Researcher: The target is the hydrogenase maturation nickel metallochaperone HypA from Planctomycetota: MHEMSLAQSLLDIARADVDAHPGLHPRLVRIAVGELASVEPKLLELAWREIGAELGSPAPQLEVDYCPCVQTCPTCGPVPDRQPGSWMRLCPSCDATLHVTGGDELDFVEIEYDLPE

The starting nanobody, numbered sequentially, is: EVQLVESGGGLVQAGGFLRLSCELRGSIISNPNMAWFRQAPGKEREFVAGMNSREYYAEFVKGRFTISRDNAKSTVYLQMSSLKPEDTAIYFCARPPRYPRYFTPETLDYWGRGTQVTVSS

Here is the predicted structure of the unmutated complex.
């Protein structure tokens, strides 16, 4: 499964971070996933539940920030109020081909640790 | 409870260097999502640089400022070089609630008190 392979890669990154914070328990791992990254966040979360316990007990939560793409007309500027999951090739105002930016995120963002007692 | 504490501001001559620090207190976060803004007298706060998994810079500071972090200390830095009098401002750090593609004052939850940077000619 593509999401399981990604989850393992994220776990490896997270483990390196956890090893650099000895004595601290990871509470939350945050990542960013772009609209165009071809990753289903729910499947990624399920894969994480299978392997995340390696980082600590209890296992840290995975929080996935979804990052939509921005579609921009070279003449009219950004397309406003685009609905999630919609895709347009042409500007609704002038039919020019839209330029796409963003949405390619597959980024490890941060780990939040429990405060020491 | 969560606090952002800036330090490292001061008076420096044009062409000089400063390193600003922004420490997150009350939570321990590796790779903290933080941004630097500045406000000169008579102007609105403006984005300077921001960091999440990527680094972002305002056009006016490209090549002169570098954002970095020390994940063990939950601290983000702004290394400023080739400083100009127009860089004189109060510099604020801020933390967004989510992974931001756009750093704006309206999307940021936590703000520090600011640190003054003054660049003399």
């Amino acid at each position: 499964m593509h999401e399981m392979s990604l989850a393992q890669s994220l776990l490896d990154i997270a483990r390196a971070d956890v090893d650099a914070h000895p004595g601290l328990h990871p509470r939350l791992v945050r990542i960013a996933v772009g609209e165009l990254a071809s990753v289903e966040p729910k499947l990624l979360e399920l894969a994480w539940r299978e392997i995340g316990a390696e980082l600590g007990s209890p296992a840290p939560q995975l929080e996935v920030d979804y990052c939509p793409c921005v579609q921009t007309c070279p003449t009219c500027g950004p397309v406003p109020d685009r609905q999630p999951g919609s895709w347009m090739r042409l500007c609704p105002s002038c039919d020019a081909t839209l330029h796409v930016t963003g949405g390619d995120e597959l980024d490890f963002v941060e780990i939040e640790y429990d405060l020491p007692e | 409870e969560v606090q952002l504490v800036e330090s490292g501001g001061g008076l420096v001559q044009a062409g000089g260097f400063l390193r600003l620090s922004c420490e997150l207190r009350g939570s321990i976060i590796s790779n903290p999502n933080m941004a630097w803004f500045r406000q000169a007298p008579g102007k609105e706060r403006e984005f300077v640089a921001g960091m999440n998994s990527r680094e972002y810079y305002a056009e006016f500071v490209k090549g002169r400022f570098t954002i970095s972090r020390d994940n063990a200390k939950s601290t983000v830095y702004l290394q400023m070089s080739s400083l100009k009098p127009e860089d004189t401002a109060i510099y604020f750090c801020a933390r967004p609630p989510r992974y931001p593609r756009y750093f704006t004052p309206e999307t940021l939850d936590y703000w520090g008190r600011g640190t003054q940077v003054t660049v003399s000619s």

Modeller: The structures here are computed, so every effect on binding is a prediction rather than a measurement.

Researcher: The first candidate puts glutamate in place of the binder's Ser53 and phenylalanine in place of Tyr99. What do those residues touch?

Modeller: Both hydrogen-bond to the target's Asp107. Tyr99, in CDR3, also rests against Ala32, Asp65 and Val109. Predicted affinity decreases, and no reliable pose emerges. Glutamate may repel Asp107, and phenylalanine lacks tyrosine's hydroxyl, but their effects cannot be separated here.

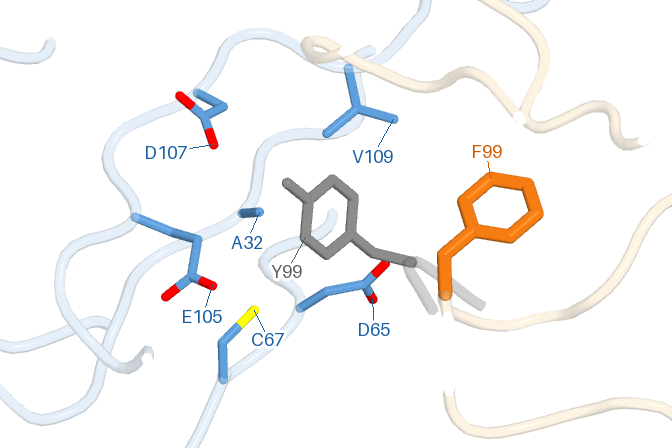
Phenylalanine in place of Tyr99, overlaid on the earlier pose near the target's Asp65 and Asp107, with the old side chain gray, the new orange and target residues blue. The close-ups each come from a single predicted structure, whose polar contacts are dashed; the description keeps to bonds found in a majority of the models.

Researcher: What about arginine in place of Ser30, in CDR1?

Modeller: Ser30 hydrogen-bonds to the target's Asp17 and the backbone of Ile111. The edit is expected to reduce affinity. The pose is uncertain, so crowding by the longer side chain is only a guess.

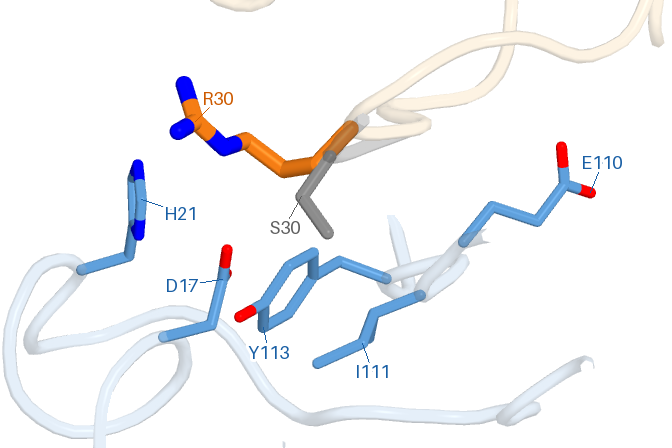
Arginine in place of Ser30, by the target's Asp17 and Ile111.

Researcher: And serine in place of Asn33, also in CDR1?

Modeller: Asn33 only grazes the target's Val109 and Glu110. Predicted affinity increases, and this becomes the parent sequence. Ser33 hydrogen-bonds to Glu110 through both side chain and backbone, probably because a smaller residue lets the loop settle closer.

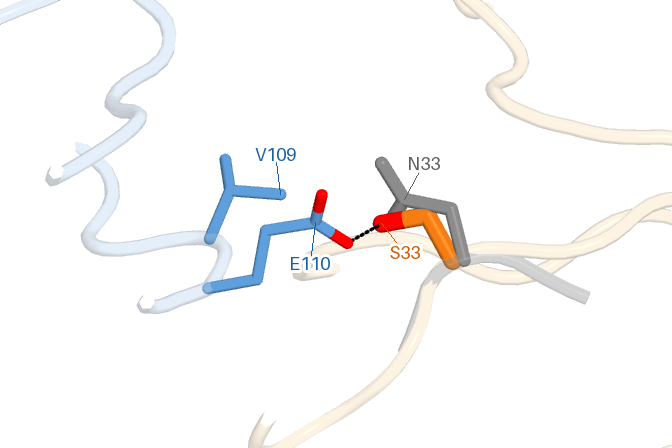
Serine in place of Asn33, by the target's Val109 and Glu110.

Researcher: Suppose we put aspartate in place of Pro32 and phenylalanine in place of Arg101.

Modeller: Pro32 brushes the target's Glu110. Arg101, in CDR3, forms a salt bridge with Glu105, hydrogen-bonds to Pro68's backbone and lies against Gly102. The pair is expected to reduce affinity. Asp32 brings negative charge near Glu110, Phe101 finds no lasting contact, and the binder's Ser33 loses its hydrogen bonds. Either edit could be responsible.

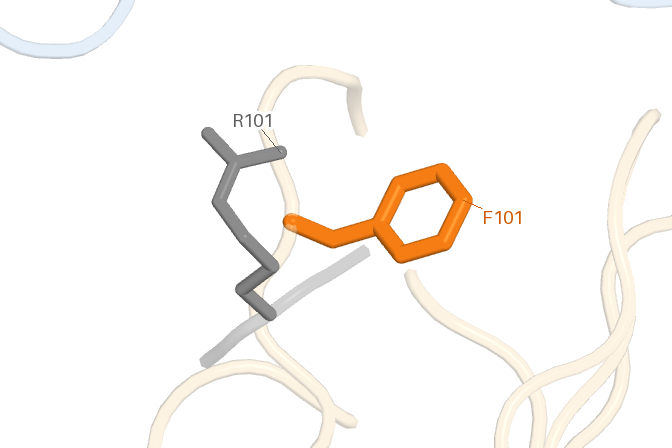
Phenylalanine in place of Arg101, the old binder overlaid on the new pose, with no target residue close enough to draw.

Researcher: How about arginine in place of Asn31 and leucine in place of Pro32?

Modeller: Both lightly touch the target's Glu110, and Asn31 also skims Asp17, Phe108 and Val109. Predicted affinity increases, so both edits join the parent sequence. Arg31 packs against Phe108, Leu32 stays marginal, and the binder's Arg95 gains a salt bridge to Glu112. Positive charge plausibly suits this acidic surface, though neither edit is tested alone.

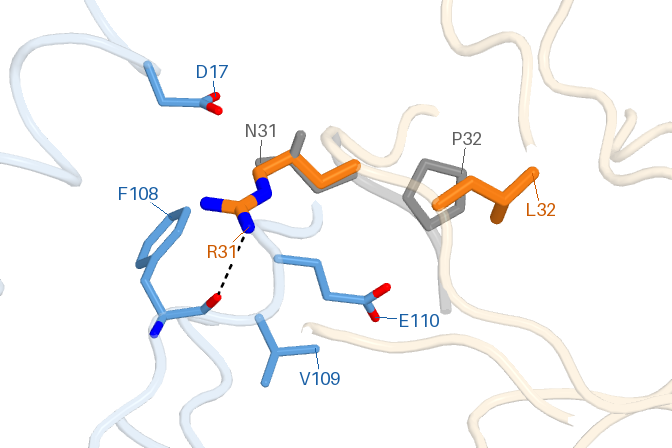
Arginine in place of Asn31 and leucine in place of Pro32, by the target's Phe108 and Glu110.

Researcher: What does alanine in place of Arg95 do?

Modeller: This CDR3 arginine bridges to the target's Glu110 and Glu112, while sitting near the like-charged Arg30. Predicted affinity decreases. Ala95 makes no stable contact, and the binder's Ser33 lets go of Glu110. The salt bridges apparently outweigh the nearby repulsion.

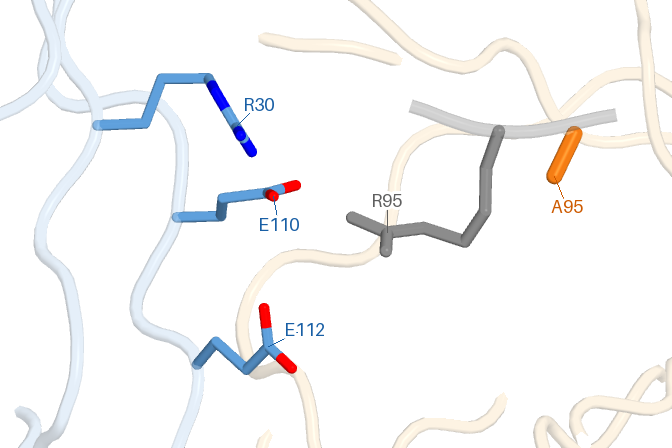
Alanine in place of Arg95, by the target's Arg30, Glu110 and Glu112.

Researcher: And going back to asparagine in place of Ser33?

Modeller: Ser33 holds the target's Glu110 by side chain and backbone. The reversal is expected to reduce affinity sharply. Asn33 keeps a side-chain hydrogen bond but loses the backbone one, while the binder's Arg54 and Arg95 lose salt bridges to Asp107 and Glu112. Serine's small size seems to matter.

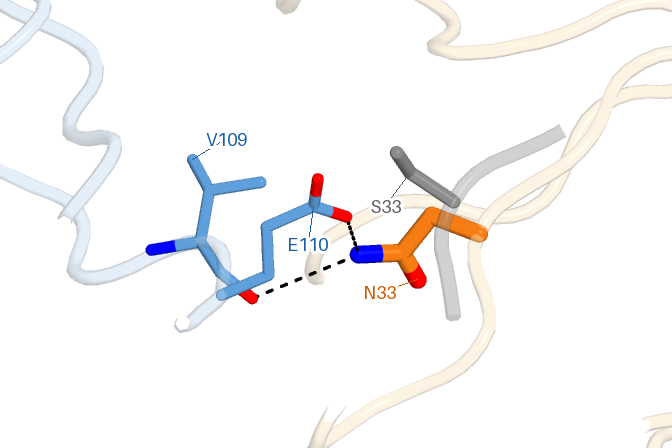
Asparagine in place of Ser33, by the target's Val109 and Glu110.

Researcher: Consider serine in place of Arg95 with glycine in place of Tyr99.

Modeller: Arg95 pairs with the target's Glu110 and Glu112. Tyr99 now lies against Cys67 and Pro68, its backbone hydrogen-bonding to Asp65. Predicted affinity decreases greatly. Ser95 has no persistent contact and Gly99 hardly reaches Asp65 and Cys67, so CDR3 probably loses both charge pairing and packing.

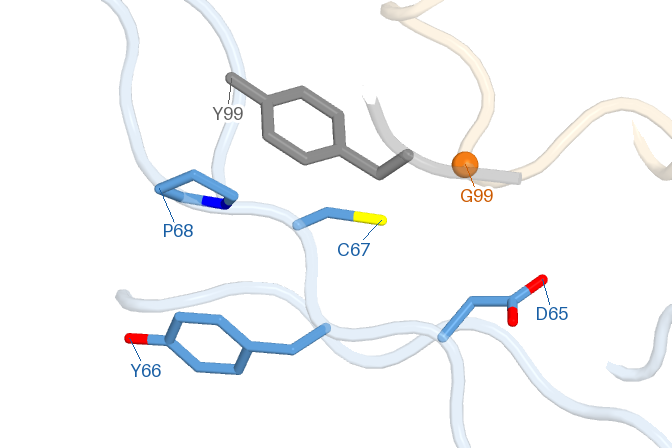
Glycine in place of Tyr99, by the target's Asp65, Cys67 and Pro68.

Researcher: What about serine in place of Arg95 alone?

Modeller: Tyr99 stays, and the residue replaced is again the partner of the target's Glu110 and Glu112. Predicted affinity decreases steeply here too. Ser95, short and uncharged, engages neither glutamate, so this edit suffices for a large loss.

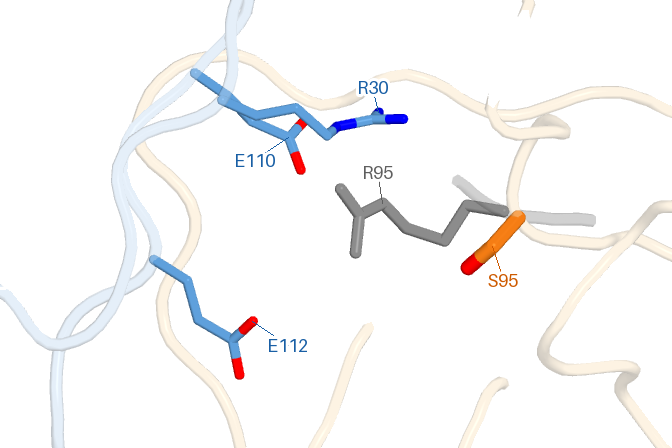
Serine in place of Arg95, by the target's Glu110 and Glu112.

Researcher: How does isoleucine in place of Ser53 fare with phenylalanine in place of Tyr99?

Modeller: Ser53, in CDR2, hydrogen-bonds to the target's Asp107, while Tyr99 contacts Asp65, Cys67 and Pro68. Predicted affinity is essentially unchanged, and the parent sequence stays. Ile53 packs against Asp107 and Val109. Phe99 keeps the backbone bond to Asp65 and covers Ala32, Cys67, Glu105 and Val109. Added packing may offset lost polar contacts, and tyrosine's hydroxyl appears dispensable in this combination.

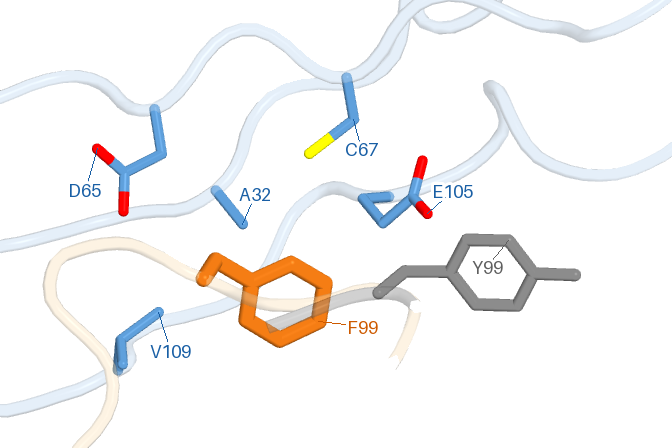
Phenylalanine in place of Tyr99, the old binder overlaid on the new pose, by the target's Ala32, Cys67 and Val109.

Researcher: And valine in place of Ile28 with leucine in place of Pro96?

Modeller: Ile28, in CDR1, nestles against the target's Leu24, Tyr113 and Leu115, and pairs with Tyr113's backbone. Pro96 leans on the target's Arg30. Predicted affinity holds about level, so neither edit is kept. Val28 retains only the Tyr113 contacts, and Leu96 has no regular partner. The preserved backbone pairing may explain the tolerance.

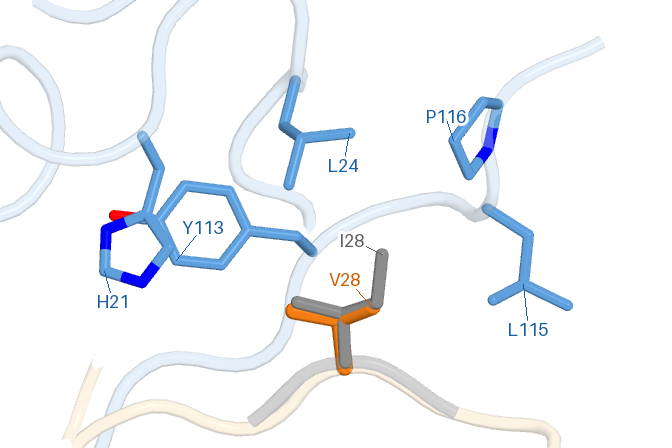
Valine in place of Ile28, by the target's Leu24, Tyr113 and Leu115.

Researcher: What happens with arginine in place of Ile29 and isoleucine in place of Arg31?

Modeller: Ile29 lies against the target's Glu110 and Glu112, and Arg31 against Phe108. The combination is expected to reduce affinity substantially. Ile31 packs along Phe108, Val109 and Glu110. Arg29 bridges to both glutamates but approaches the target's Arg30, and the binder's Ser33 loses Glu110. The new salt bridges may disrupt an existing network, though either edit could contribute.

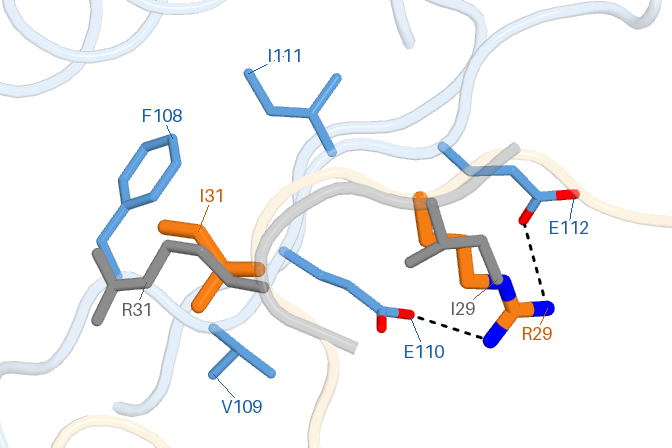
Arginine in place of Ile29 and isoleucine in place of Arg31, by the target's Phe108, Glu110 and Glu112.

Researcher: Take threonine in place of Ser30 and serine in place of Arg31.

Modeller: Ser30 bonds to the target's Asp17 and Ile111, and Arg31 rests on Phe108. Predicted affinity decreases. Thr30 keeps both partners and adds packing against His21 and Tyr113, while Ser31 touches Glu110 instead of Phe108. Losing arginine's reach and charge is one possible cause, but threonine's bulk is another.

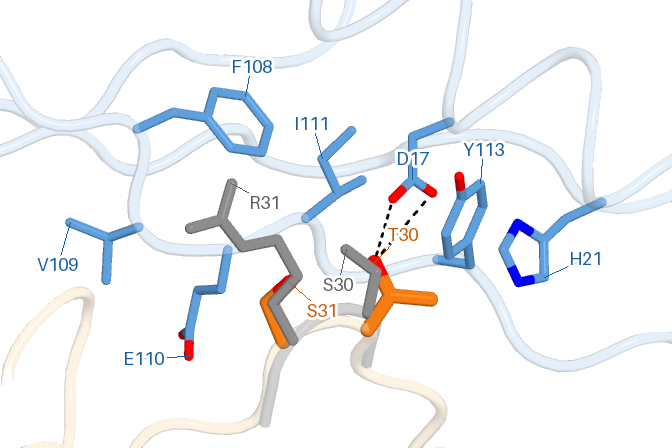
Threonine in place of Ser30 and serine in place of Arg31, by the target's Asp17, Phe108 and Ile111.

Researcher: How does arginine in place of Ser30 behave in the current parent sequence?

Modeller: Ser30 still links the target's Asp17 and Ile111. Again, the edit is expected to reduce affinity. The new arginine forms a salt bridge with Asp17, hydrogen-bonds to His21 and keeps the backbone pairing with Ile111. Elsewhere, the binder's Arg95 loses Glu112 and Pro96 leaves the target's Arg30. The local contacts look favorable and do not explain the result.

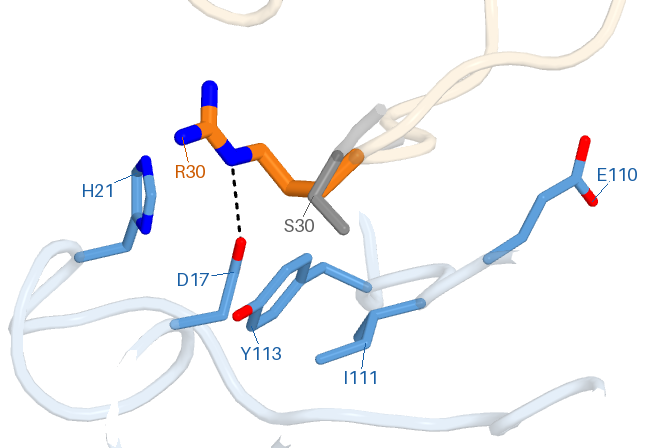
Arginine in place of Ser30, by the target's Asp17, His21 and Tyr113.

Researcher: And lysine in place of Ser27?

Modeller: This CDR1 serine just brushes the target's Leu115. The edit is expected to enhance affinity and enters the parent sequence. Lys27 only skims Glu112 and Leu115, while the binder's Tyr99 gains packing and Arg95 loses its bridge to Glu112. No firm lysine contact explains the gain, though general attraction to the acidic surface might.

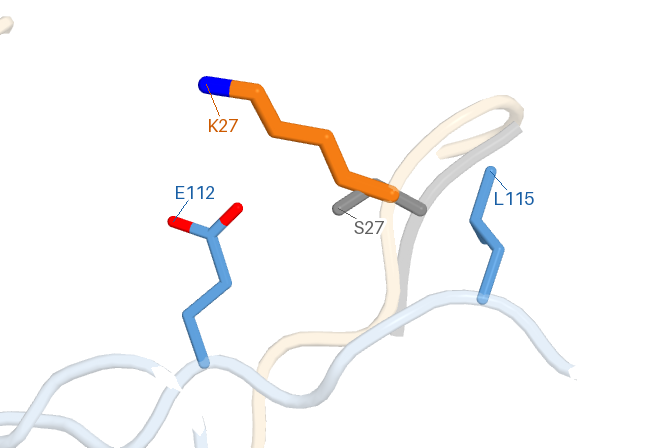
Lysine in place of Ser27, by the target's Glu112 and Leu115.

Researcher: What about lysine in place of Ile29 and threonine in place of Arg95?

Modeller: Ile29 packs against the target's Glu110 and Glu112, and Arg95 bridges to Glu110. There is a large decrease in predicted affinity. Lys29 takes up a bridge to Glu110, near the target's Arg30, but Thr95 makes no lasting contact and the binder's Ser33 loses its bonds. A neighboring positive charge apparently cannot stand in for Arg95.

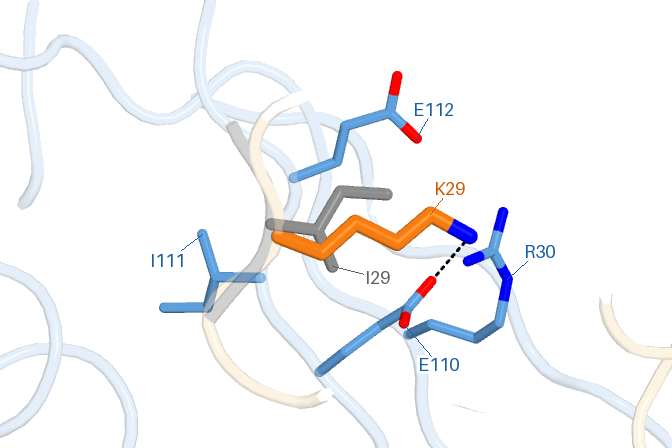
Lysine in place of Ile29, by the target's Arg30, Glu110 and Glu112.

Researcher: And isoleucine in place of Tyr99?

Modeller: Tyr99 now spans the target's Ala32, Asp65, Cys67, Glu105 and Val109, hydrogen-bonding to Asp65 and Asp107. Predicted affinity decreases. Ile99 merely grazes Cys67, and new salt bridges from the binder's Arg98 to Glu63 and Asp65 do not compensate. Given phenylalanine's coverage earlier, this patch seems to need a broad ring.

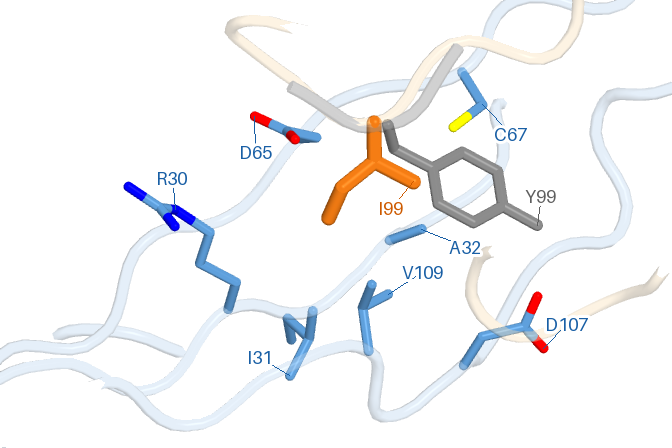
Isoleucine in place of Tyr99, by the target's Ala32, Cys67 and Val109.

Researcher: With Lys27 present, what does alanine in place of Arg95 do?

Modeller: Arg95 here pairs with the target's Glu110, still close to Arg30. The edit is expected to reduce affinity greatly. Ala95 has no steady partner, the binder's Ser33 releases Glu110, and Arg54 loses its bridge to Asp107. Arg95 may help position neighboring contacts as well as supply its own.

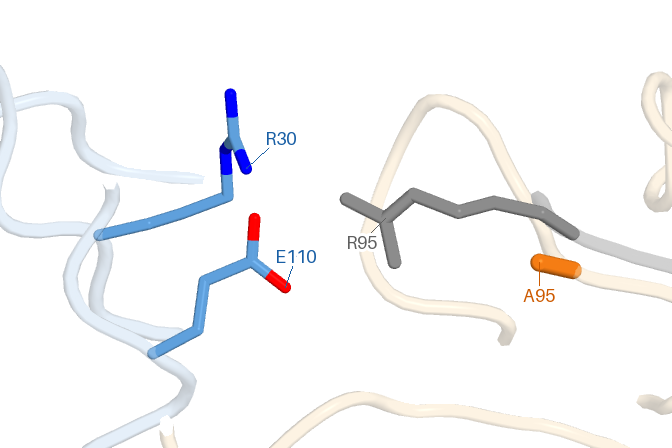
Alanine in place of Arg95, by the target's Arg30 and Glu110.

Researcher: How about phenylalanine in place of Gly26 and lysine in place of Arg54?

Modeller: Gly26, in CDR1, scarcely touches the target's Leu115. Arg54, in CDR2, forms salt bridges with Asp104 and Asp107. Predicted affinity decreases. Phe26 stays peripheral, and Lys54 holds neither aspartate. Arginine's broad charged tip may span them better, although losing glycine's flexibility could also matter.

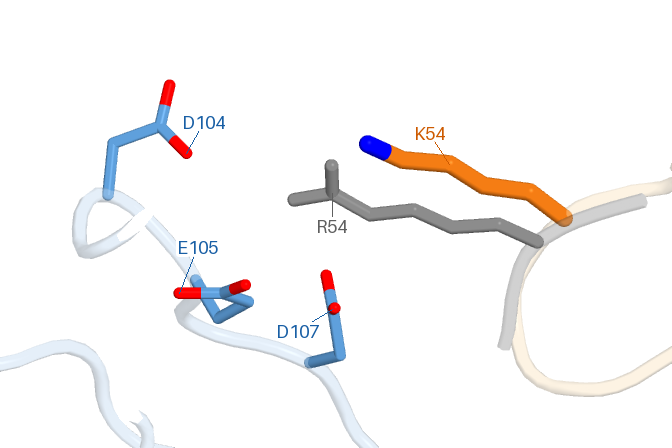
Lysine in place of Arg54, by the target's Asp104, Glu105 and Asp107.

Researcher: Which design comes out best overall?

Modeller: The parent sequence carrying Lys27, Arg31, Leu32 and Ser33. Its modelled interface is confident, and predicted affinity increases greatly over the start. Its sequence is: EVQLVESGGGLVQAGGFLRLSCELRGKIISRLSMAWFRQAPGKEREFVAGMNSREYYAEFVKGRFTISRDNAKSTVYLQMSSLKPEDTAIYFCARPPRYPRYFTPETLDYWGRGTQVTVSS

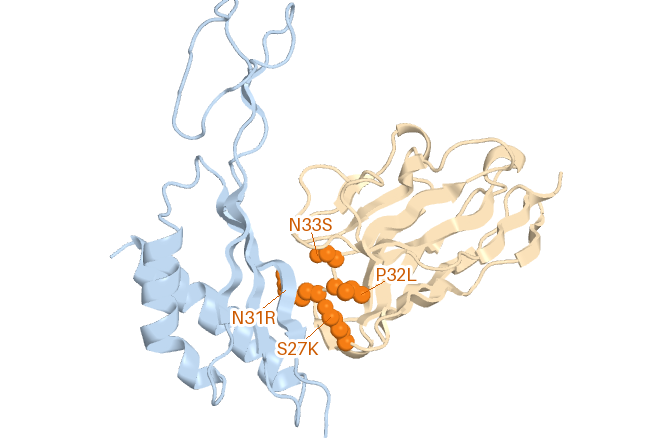
The final complex, target pale blue and binder pale orange, with side chains that differ from the start as orange spheres.

Researcher: So what does this target want from a binder?

Modeller: The predictions favor CDR1 lying along the target's strand, with binder positions 28 and 30 pairing with the backbones of Tyr113 and Ile111. They favor isoleucine or perhaps valine at 28, isoleucine at 29, and small serines at 30 and 33 to hydrogen-bond with the target's Asp17 and Glu110.

They also favor well-placed positive charge: Arg95 facing the target's Glu110 has the strongest support, followed by Arg54 facing Asp104 and Asp107, and Arg101 facing Glu105. Lys27 at the edge is favored, as is Arg31 together with Leu32. Position 99 suits an aromatic ring over the target's Ala32, Cys67 and Val109.

They disfavor short side chains at 95, asparagine at 33, isoleucine at 99 and arginine at 30. On evidence from paired edits only, they also discourage acidic residues at 32 or 53 and positive ones at 29. A new salt bridge is not enough by itself, especially when existing contacts around the target's Glu110 are lost.